# Fitting a minibinder to a Serratia plymuthica virulence factor

A binder for this virulence factor from Serratia plymuthica faces a mixed, largely helical surface. Aromatic and aliphatic side chains that favor burial sit beside charged groups that need water or a polar partner. The problem is to cover the first kind without stranding the second.

Target sequence: MQLDYELKKDKRKILYEKGEELIYLYIKWAKYVSMFQTQNIQLLKGDLTESVALKVRSETSENIDHDRVLALIHAYFPEIKVQFDVADKYRSEAVMAYFAFKAGSKSKSDTLDAIHENADLFDREVKVFNEKLSEILKVNN

Starting 64-residue minibinder: DLEELEALIRELRYYIGEARYREENSKDPDDRRIYAKIREALQDFLAEFEAEFREEQREEERRR

Predicted complex (target, then binder):
Amino acid sequence: MQLDYELKKDKRKILYEKGEELIYLYIKWAKYVSMFQTQNIQLLKGDLTESVALKVRSETSENIDHDRVLALIHAYFPEIKVQFDVADKYRSEAVMAYFAFKAGSKSKSDTLDAIHENADLFDREVKVFNEKLSEILKVNN
Amino acid sequence: DLEELEALIRELRYYIGEARYREENSKDPDDRRIYAKIREALQDFLAEFEAEFREEQREEERRR
């Protein structure tokens, strides 16, 4: 009884700490993804040069720890992996649309539509992820 | 400059991997062709930036 209580208390503390870290890192990753897709739209419209886009990406990517996000999910919150993968798929769809345009396989209009649609879906899935992680932390309280 | 080129090269390699995966795993032959074109275009971009990185390295070495 006493040992079981102490183990549960320690597990709850660890989960809160890892959950706060995961939320923090995930939000940073999501902001970088959103900026990236916005820049691709601007590049397509001619409102941004590649050199300026690269500089901003280099400066912003220093704060992104994608491997740590995955490690936290795998080790402590495996039930939220589905939500992460759905968001990451929308990111990938938008990126592939941009490079399909660059390769001559997609029109500018179709590319803009694809990036906008997948960026909107990404932003909605980020909210789903954050809500579900908050619920997980609340239940284990 | 070198740091910016390294970051771009890393991103291009990641996107090449994503395009190759879709090329290999798409059931529709038209989709496989599209992703092969994307992969090839990305590989061409990568080669250009790798060459630019090596030239920039040589420039910095000459200044020392």

Initially, the binder's first helix runs from the target's Leu54 and Ser58, past Phe36 and Val95, to Arg91, Ser92 and Glu93. Its second helix lies along the target's Met96, Phe99, Ala100, Lys102 and Ala103.

All structures and binding effects here come from computer predictions of the complex, not from measurement. Each mutant carries swaps in the binder and is compared with the running best, which it replaces only if it improves on it.

## p.Leu8Val/p.Ile38Thr

This pair leaves predicted binding about the same. Val8 still meets the target's Leu54, and Thr38 keeps isoleucine's contacts with the target's Phe99 and Ala100. Both smaller side chains apparently still reach their partners.

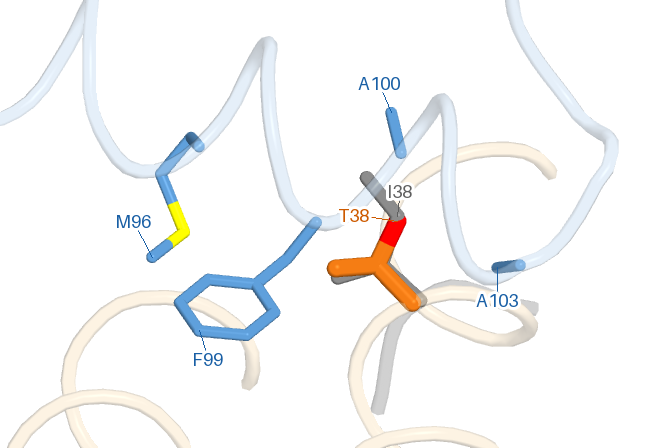
The p.Ile38Thr swap beside target Met96, Phe99, Ala100 and Ala103, with the old side chain gray, the new one orange and target residues blue. Here and below, any dashes link polar atoms that lie close in one sampled model; some don't hold up in repeat predictions, and the text doesn't count them.

## p.Glu4Val

The modelled interaction is essentially unchanged. Position 4, on the first helix, trades the target's Ser58 for Leu54, a natural partner for valine. Elsewhere, binder Glu11 gains a salt bridge to target Arg57 while binder Tyr35 leaves target Met96, so gains and losses may cancel.

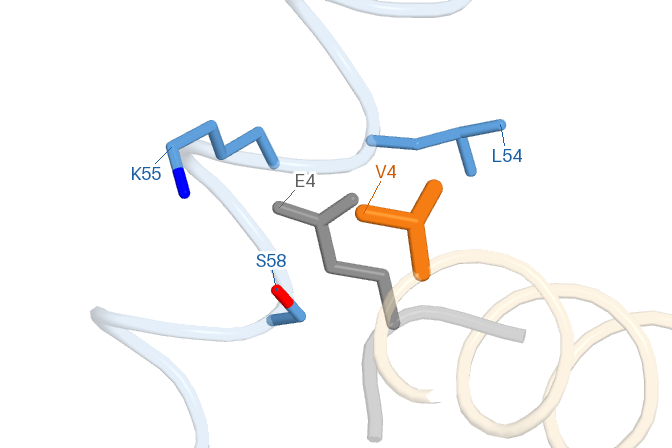
The p.Glu4Val swap with target Leu54, Lys55 and Ser58.

## p.Ile38Met

Predicted binding is weaker. Isoleucine on the second helix rests against the target's Phe99 and Ala100, whereas the methionine mutant has no reliable placement. Since threonine is tolerated here, a compact branched side chain may fit better than a long, flexible one.

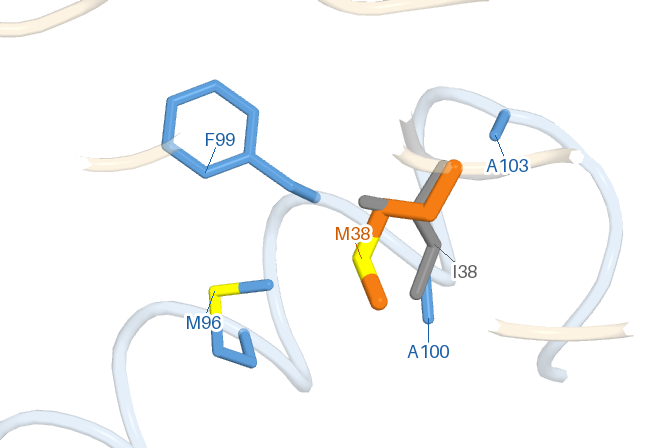
The p.Ile38Met swap with target Met96, Phe99, Ala100 and Ala103.

## p.Leu8Ala/p.Ile34Tyr

The modelled interaction gets much stronger, and this mutant becomes the running best. Ala8 largely gives up leucine's contact with the target's Leu54. On the second helix, Ile34 only grazes the target's loop residue Ser105, but Tyr34 lies against both Ser105 and Ala100. Binder Leu12 also gains target Phe99, and binder Ile38 gains target Met96. The broad ring may extend the interface while alanine lets the helices settle, but their contributions cannot be separated.

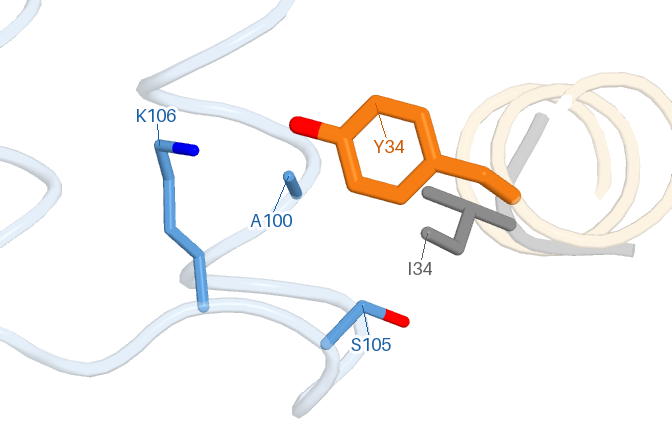
The p.Ile34Tyr swap with target Ala100, Ser105 and Lys106.

## p.Tyr35Gln/p.Ala41Phe

Together these swaps are computed to be highly unfavorable. In the running best, Tyr35 covers the target's Met96 and Ala41 meets its Ala103; the mutant's position on the target is uncertain. Glutamine removes an aromatic surface and phenylalanine may crowd a close fit, so either could be responsible.

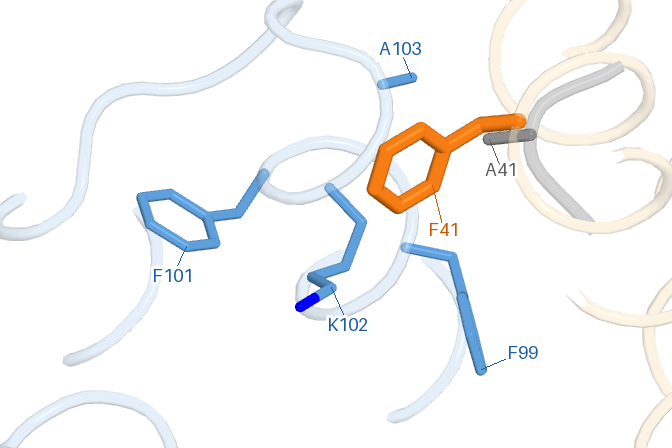
The p.Ala41Phe swap, laid onto the earlier design's pose, with target Phe99, Phe101, Lys102 and Ala103.

## p.Arg22Thr

Predicted binding is far weaker. From the first helix, Arg22 hydrogen-bonds to the target's Ser92, forms a salt bridge with Glu93 and lies along Met96. Thr22 holds none of these, presumably because it is short and uncharged. Binder Leu12 also loses target Phe99, and a new salt bridge from binder Glu4 to target Lys55 does not compensate.

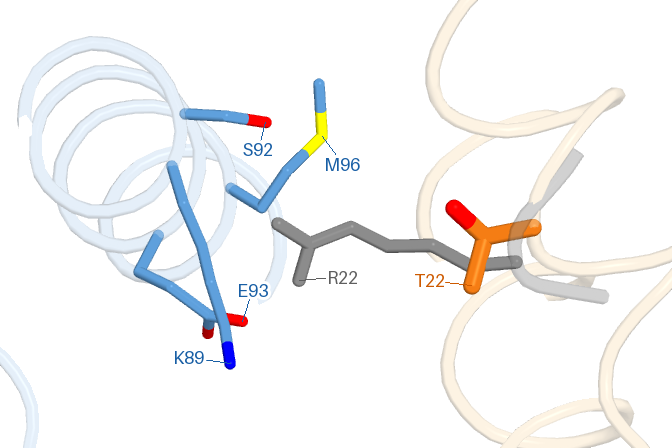
The p.Arg22Thr swap with target Lys89, Ser92, Glu93 and Met96.

## p.Glu18Phe

Here the modelled interaction weakens sharply, and no dependable pose emerges. Glu18, on the first helix, pairs with the target's Arg91 and hydrogen-bonds to Ser92, despite the like charge of target Asp88 nearby. A phenyl ring can replace neither bond, which probably explains the loss.

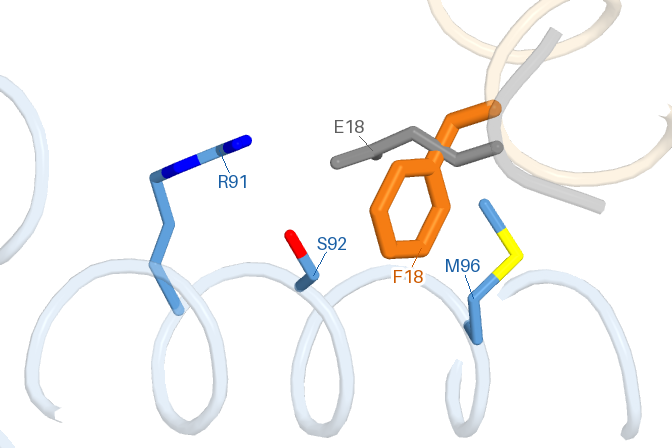
The p.Glu18Phe swap with target Arg91, Ser92 and Met96.

## p.Phe49Trp

This swap is computed to be unfavorable. Both rings reach the target's Leu54 from the second helix, but with tryptophan, binder Ala7 loses target Ser58, and binder Leu12 and Phe45 lose target Phe99. The larger indole may prop the surfaces apart.

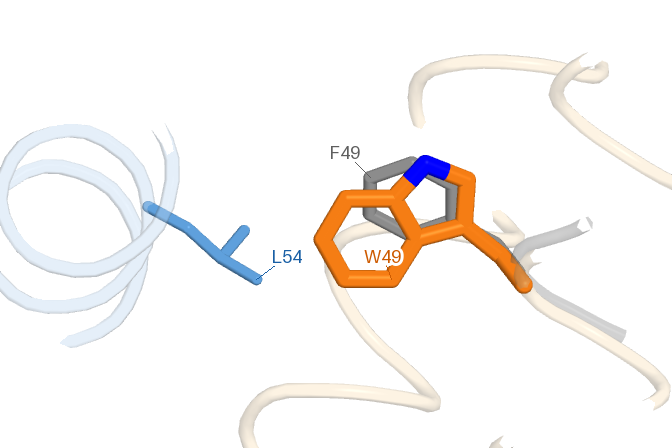
The p.Phe49Trp swap with target Leu54.

## p.Glu11Asn

Predicted binding is stronger, and Asn11 is carried forward. Glu11, on the first helix, hydrogen-bonds to the target's Tyr32, while asparagine only brushes Tyr32 and Phe36. The contacts alone do not explain the gain. Possibly a charge beside these rings costs more in lost hydration than its hydrogen bond repays.

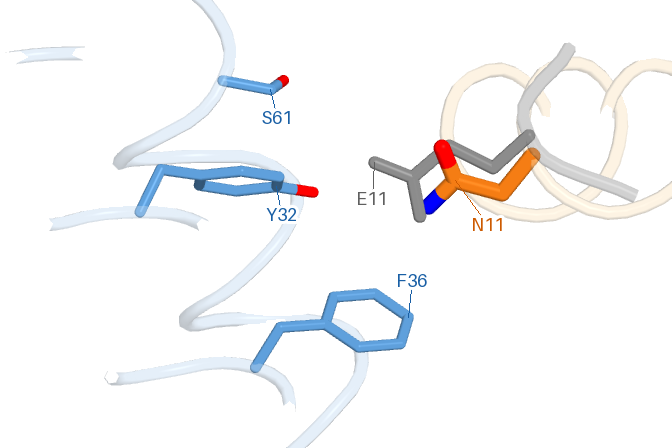
The p.Glu11Asn swap with target Tyr32, Phe36 and Ser61.

## p.Ala41Gly

The modelled interaction gets weaker. Alanine's methyl group touches the target's Ala103, and glycine has no lasting contact there. Glycine also tends to destabilize helices, so both packing and the binder's second helix may suffer.

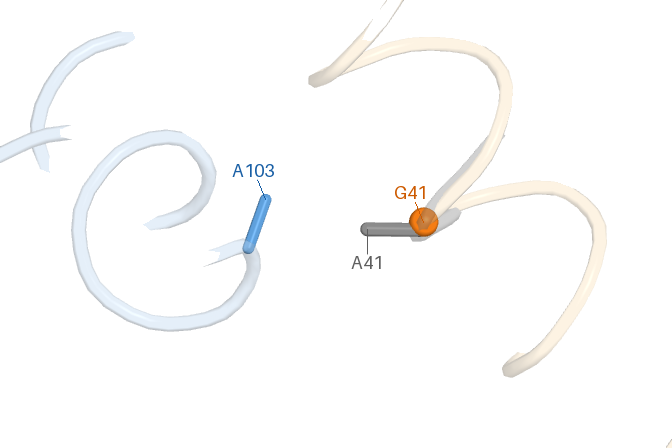
The p.Ala41Gly swap with target Ala103.

## p.Glu18Leu/p.Ala19Ser

This mutant is predicted to bind much more weakly and cannot be placed with confidence. Leucine cannot reproduce Glu18's bonds to the target's Arg91 and Ser92, and serine adds polarity where Ala19 skims the target's Met96. The earlier phenylalanine result points toward position 18, though serine may contribute.

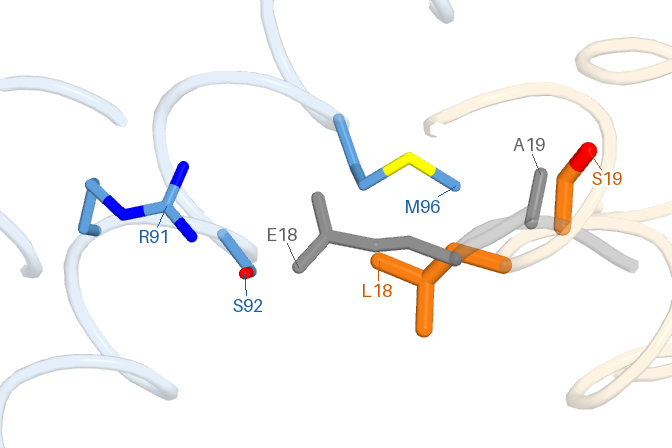
The p.Glu18Leu/p.Ala19Ser swaps with target Arg91, Ser92 and Met96.

## p.Glu4Asp

Predicted binding hardly moves, so Glu4 stays. Glutamate now lies against the target's Lys55 and Ser58; the shorter aspartate lets go of Lys55 and hydrogen-bonds to Ser58. This end of the helix seems to accept several chemistries.

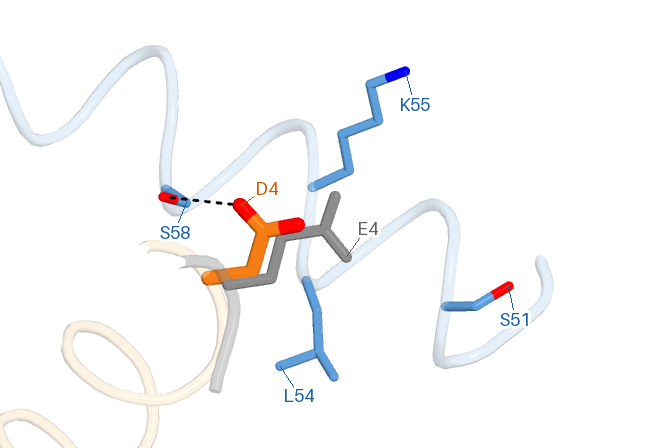
The p.Glu4Asp swap with target Ser51, Leu54, Lys55 and Ser58.

## p.Glu18Arg/p.Leu42Tyr

The combination is computed to be strongly unfavorable, leaving the pose unresolved. Arginine puts a positive charge where Glu18 pairs with the target's Arg91. Tyrosine adds bulk and a hydroxyl where Leu42 rests on the target's Phe99. Its own effect is unknown, but every mutant lacking Glu18 fares similarly.

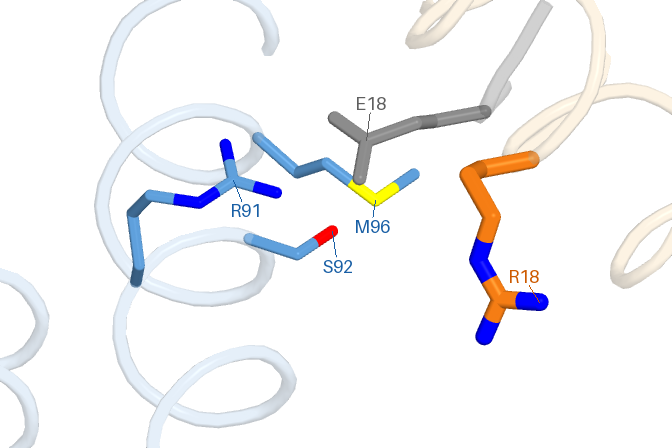
The p.Glu18Arg swap with target Arg91, Ser92 and Met96.

## p.Phe45Leu/p.Phe49Glu

With both swaps, the modelled interaction is far weaker. Phe45 spans the target's Phe99 and Lys102, whereas leucine reaches only Phe99. Glu49 abandons phenylalanine's contact with the target's Leu54, a poor partner for a carboxylate, and binder Leu12 slips off target Phe99. Lost nonpolar packing is the likely cause, though the blame cannot be divided.

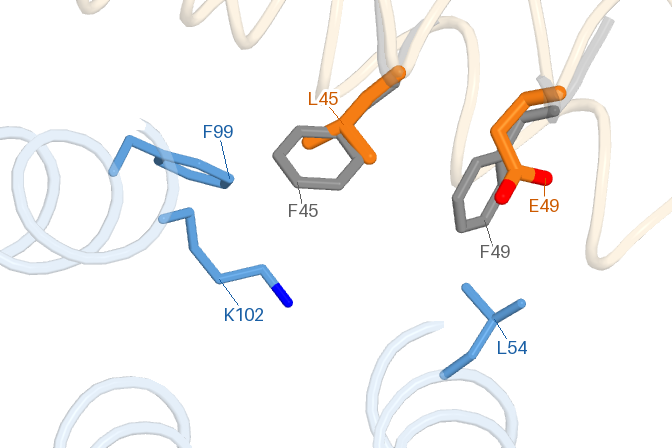
The p.Phe45Leu/p.Phe49Glu swaps with target Leu54, Phe99 and Lys102.

## p.Arg22Lys

This swap is computed to be roughly neutral, and Arg22 remains. Lysine preserves the contacts with the target's Ser92, Glu93 and Met96. Binder Tyr35 gains a hydrogen bond to target Glu93, while binder Tyr34 loses target Ser105. Set beside threonine, this suggests that reach and positive charge are what count.

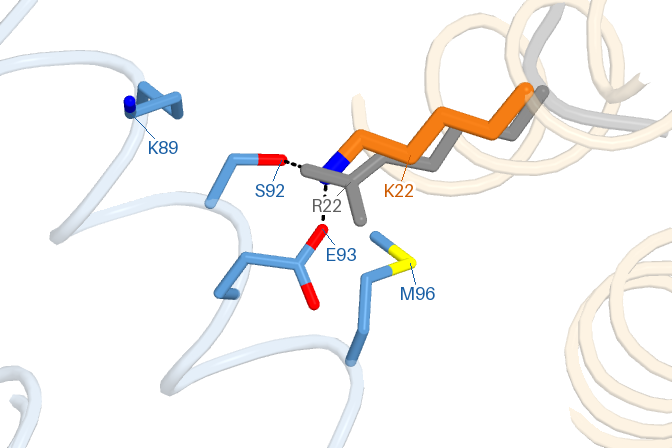
The p.Arg22Lys swap with target Lys89, Ser92, Glu93 and Met96.

## p.Ala8Met/p.Leu12Lys

Predicted binding drops steeply. Met8 reaches the target's Leu54 more fully than alanine does, but Lys12 loses leucine's contact with the target's Phe99. Binder Glu4 also leaves target Lys55 and Ser58. A charge at a nonpolar contact, extra bulk at position 8, or both may displace the first helix.

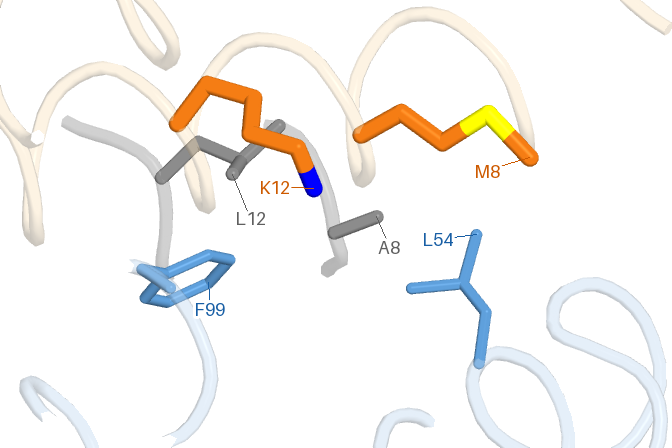
The p.Ala8Met/p.Leu12Lys swaps with target Leu54 and Phe99.

## p.Glu4Val/p.Tyr15Phe

The modelled interaction gets stronger, and both swaps enter the running best. Val4 adds the target's Leu54 to glutamate's contacts with Lys55 and Ser58. Phe15, on the first helix, keeps tyrosine's partners, the target's Phe36, Val95 and Phe99, and this nonpolar patch may prefer a ring without a hydroxyl. Valine alone is neutral in the starting design, which hints at Phe15, but the background has since changed.

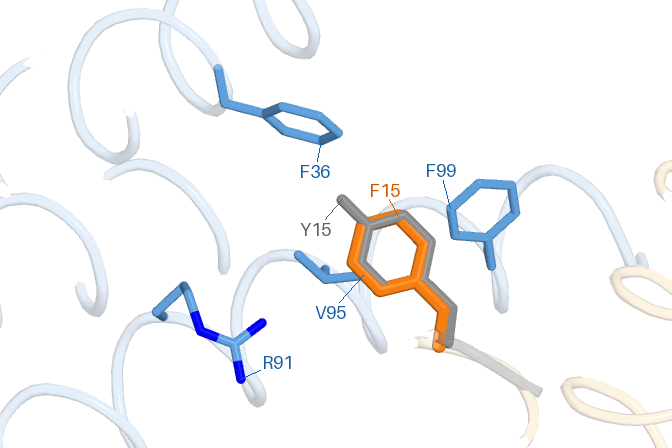
The p.Tyr15Phe swap with target Phe36, Arg91, Val95 and Phe99.

## p.Ala7Tyr/p.Ile38Val

These swaps are computed to be unfavorable. Ala7 touches the target's Ser58, while tyrosine also reaches Arg57 and Ser61 and hydrogen-bonds to Tyr32. Val38 retains the target's Phe99 and Ala100 but loses Met96. That loss or the bulk at position 7 may outweigh the added contacts.

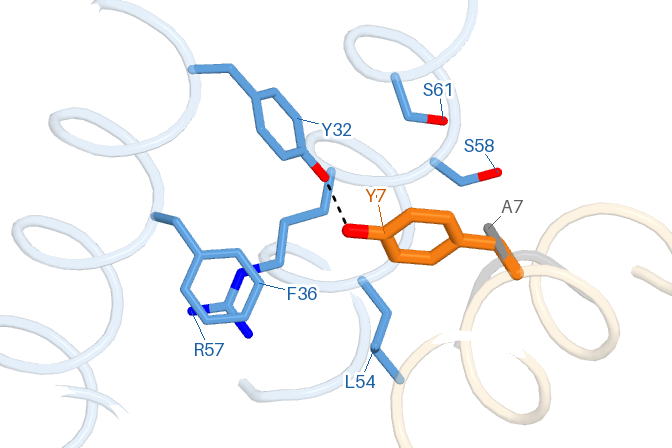
The p.Ala7Tyr swap with target Tyr32, Phe36, Leu54, Arg57, Ser58 and Ser61.

## p.Asn11Phe/p.Arg22Lys

Predicted binding is weaker. Unlike asparagine, Phe11 lies against the target's Leu54, Arg57 and Ser58, while binder Val4 and Ala7 lose Ser58. Lys22 keeps the target's Glu93 and Met96 but lacks arginine's hydrogen bond to Ser92. Because lysine alone is neutral in an earlier background, crowding by Phe11 is the likelier cause.

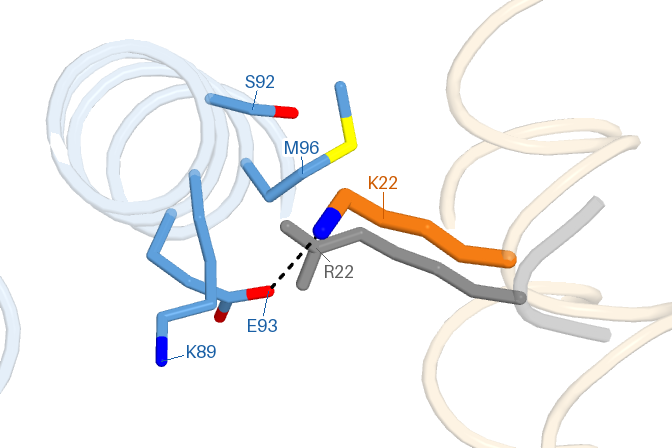
The p.Arg22Lys swap with target Lys89, Ser92, Glu93 and Met96.

## The resulting design

The overall best carries p.Glu4Val/p.Leu8Ala/p.Glu11Asn/p.Tyr15Phe/p.Ile34Tyr. Its interface is modelled with confidence, and its predicted binding is much stronger than the starting design's.

Final sequence: DLEVLEAAIRNLRYFIGEARYREENSKDPDDRRYYAKIREALQDFLAEFEAEFREEQREEERRR

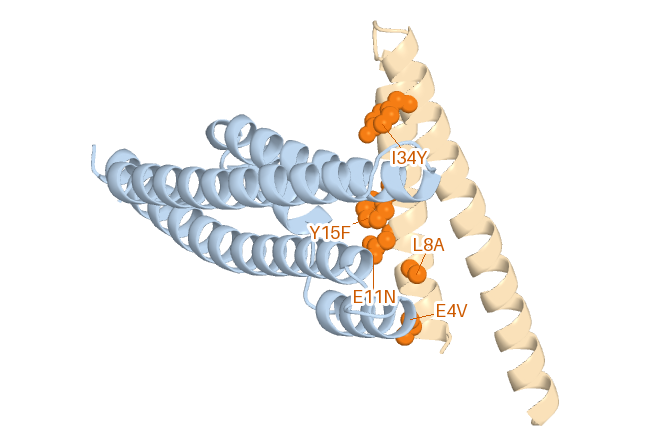
The whole final complex, with the target pale blue, the binder pale orange and side chains that differ from the start as orange spheres.

## What this target wants from a binder

The predictions favor nonpolar packing around the target's Phe99, supplied by binder Leu12, Phe15, Ile38, Leu42 and Phe45. In the best design, binder Tyr34 and Tyr35 extend this surface toward target Ser105 and Met96, while binder Val4 and Phe49 cover target Leu54. Several of these are tested only in pairs, so their individual worth is uncertain.

Beside that surface, the predictions favor complementary charges: glutamate at binder position 18 for target Arg91 and Ser92, and arginine or lysine at 22 for target Glu93. They also favor alanine at 41, a small neutral side chain at 11 and, more tentatively, alanine at 7 and 8.

The changes to avoid, by these predictions, are removing either salt bridge, methionine at 38, glycine at 41 and tryptophan at 49. Charges at 12 or 49 and large rings at 7, 11 or 41 are also suspect, though each appears only alongside another swap.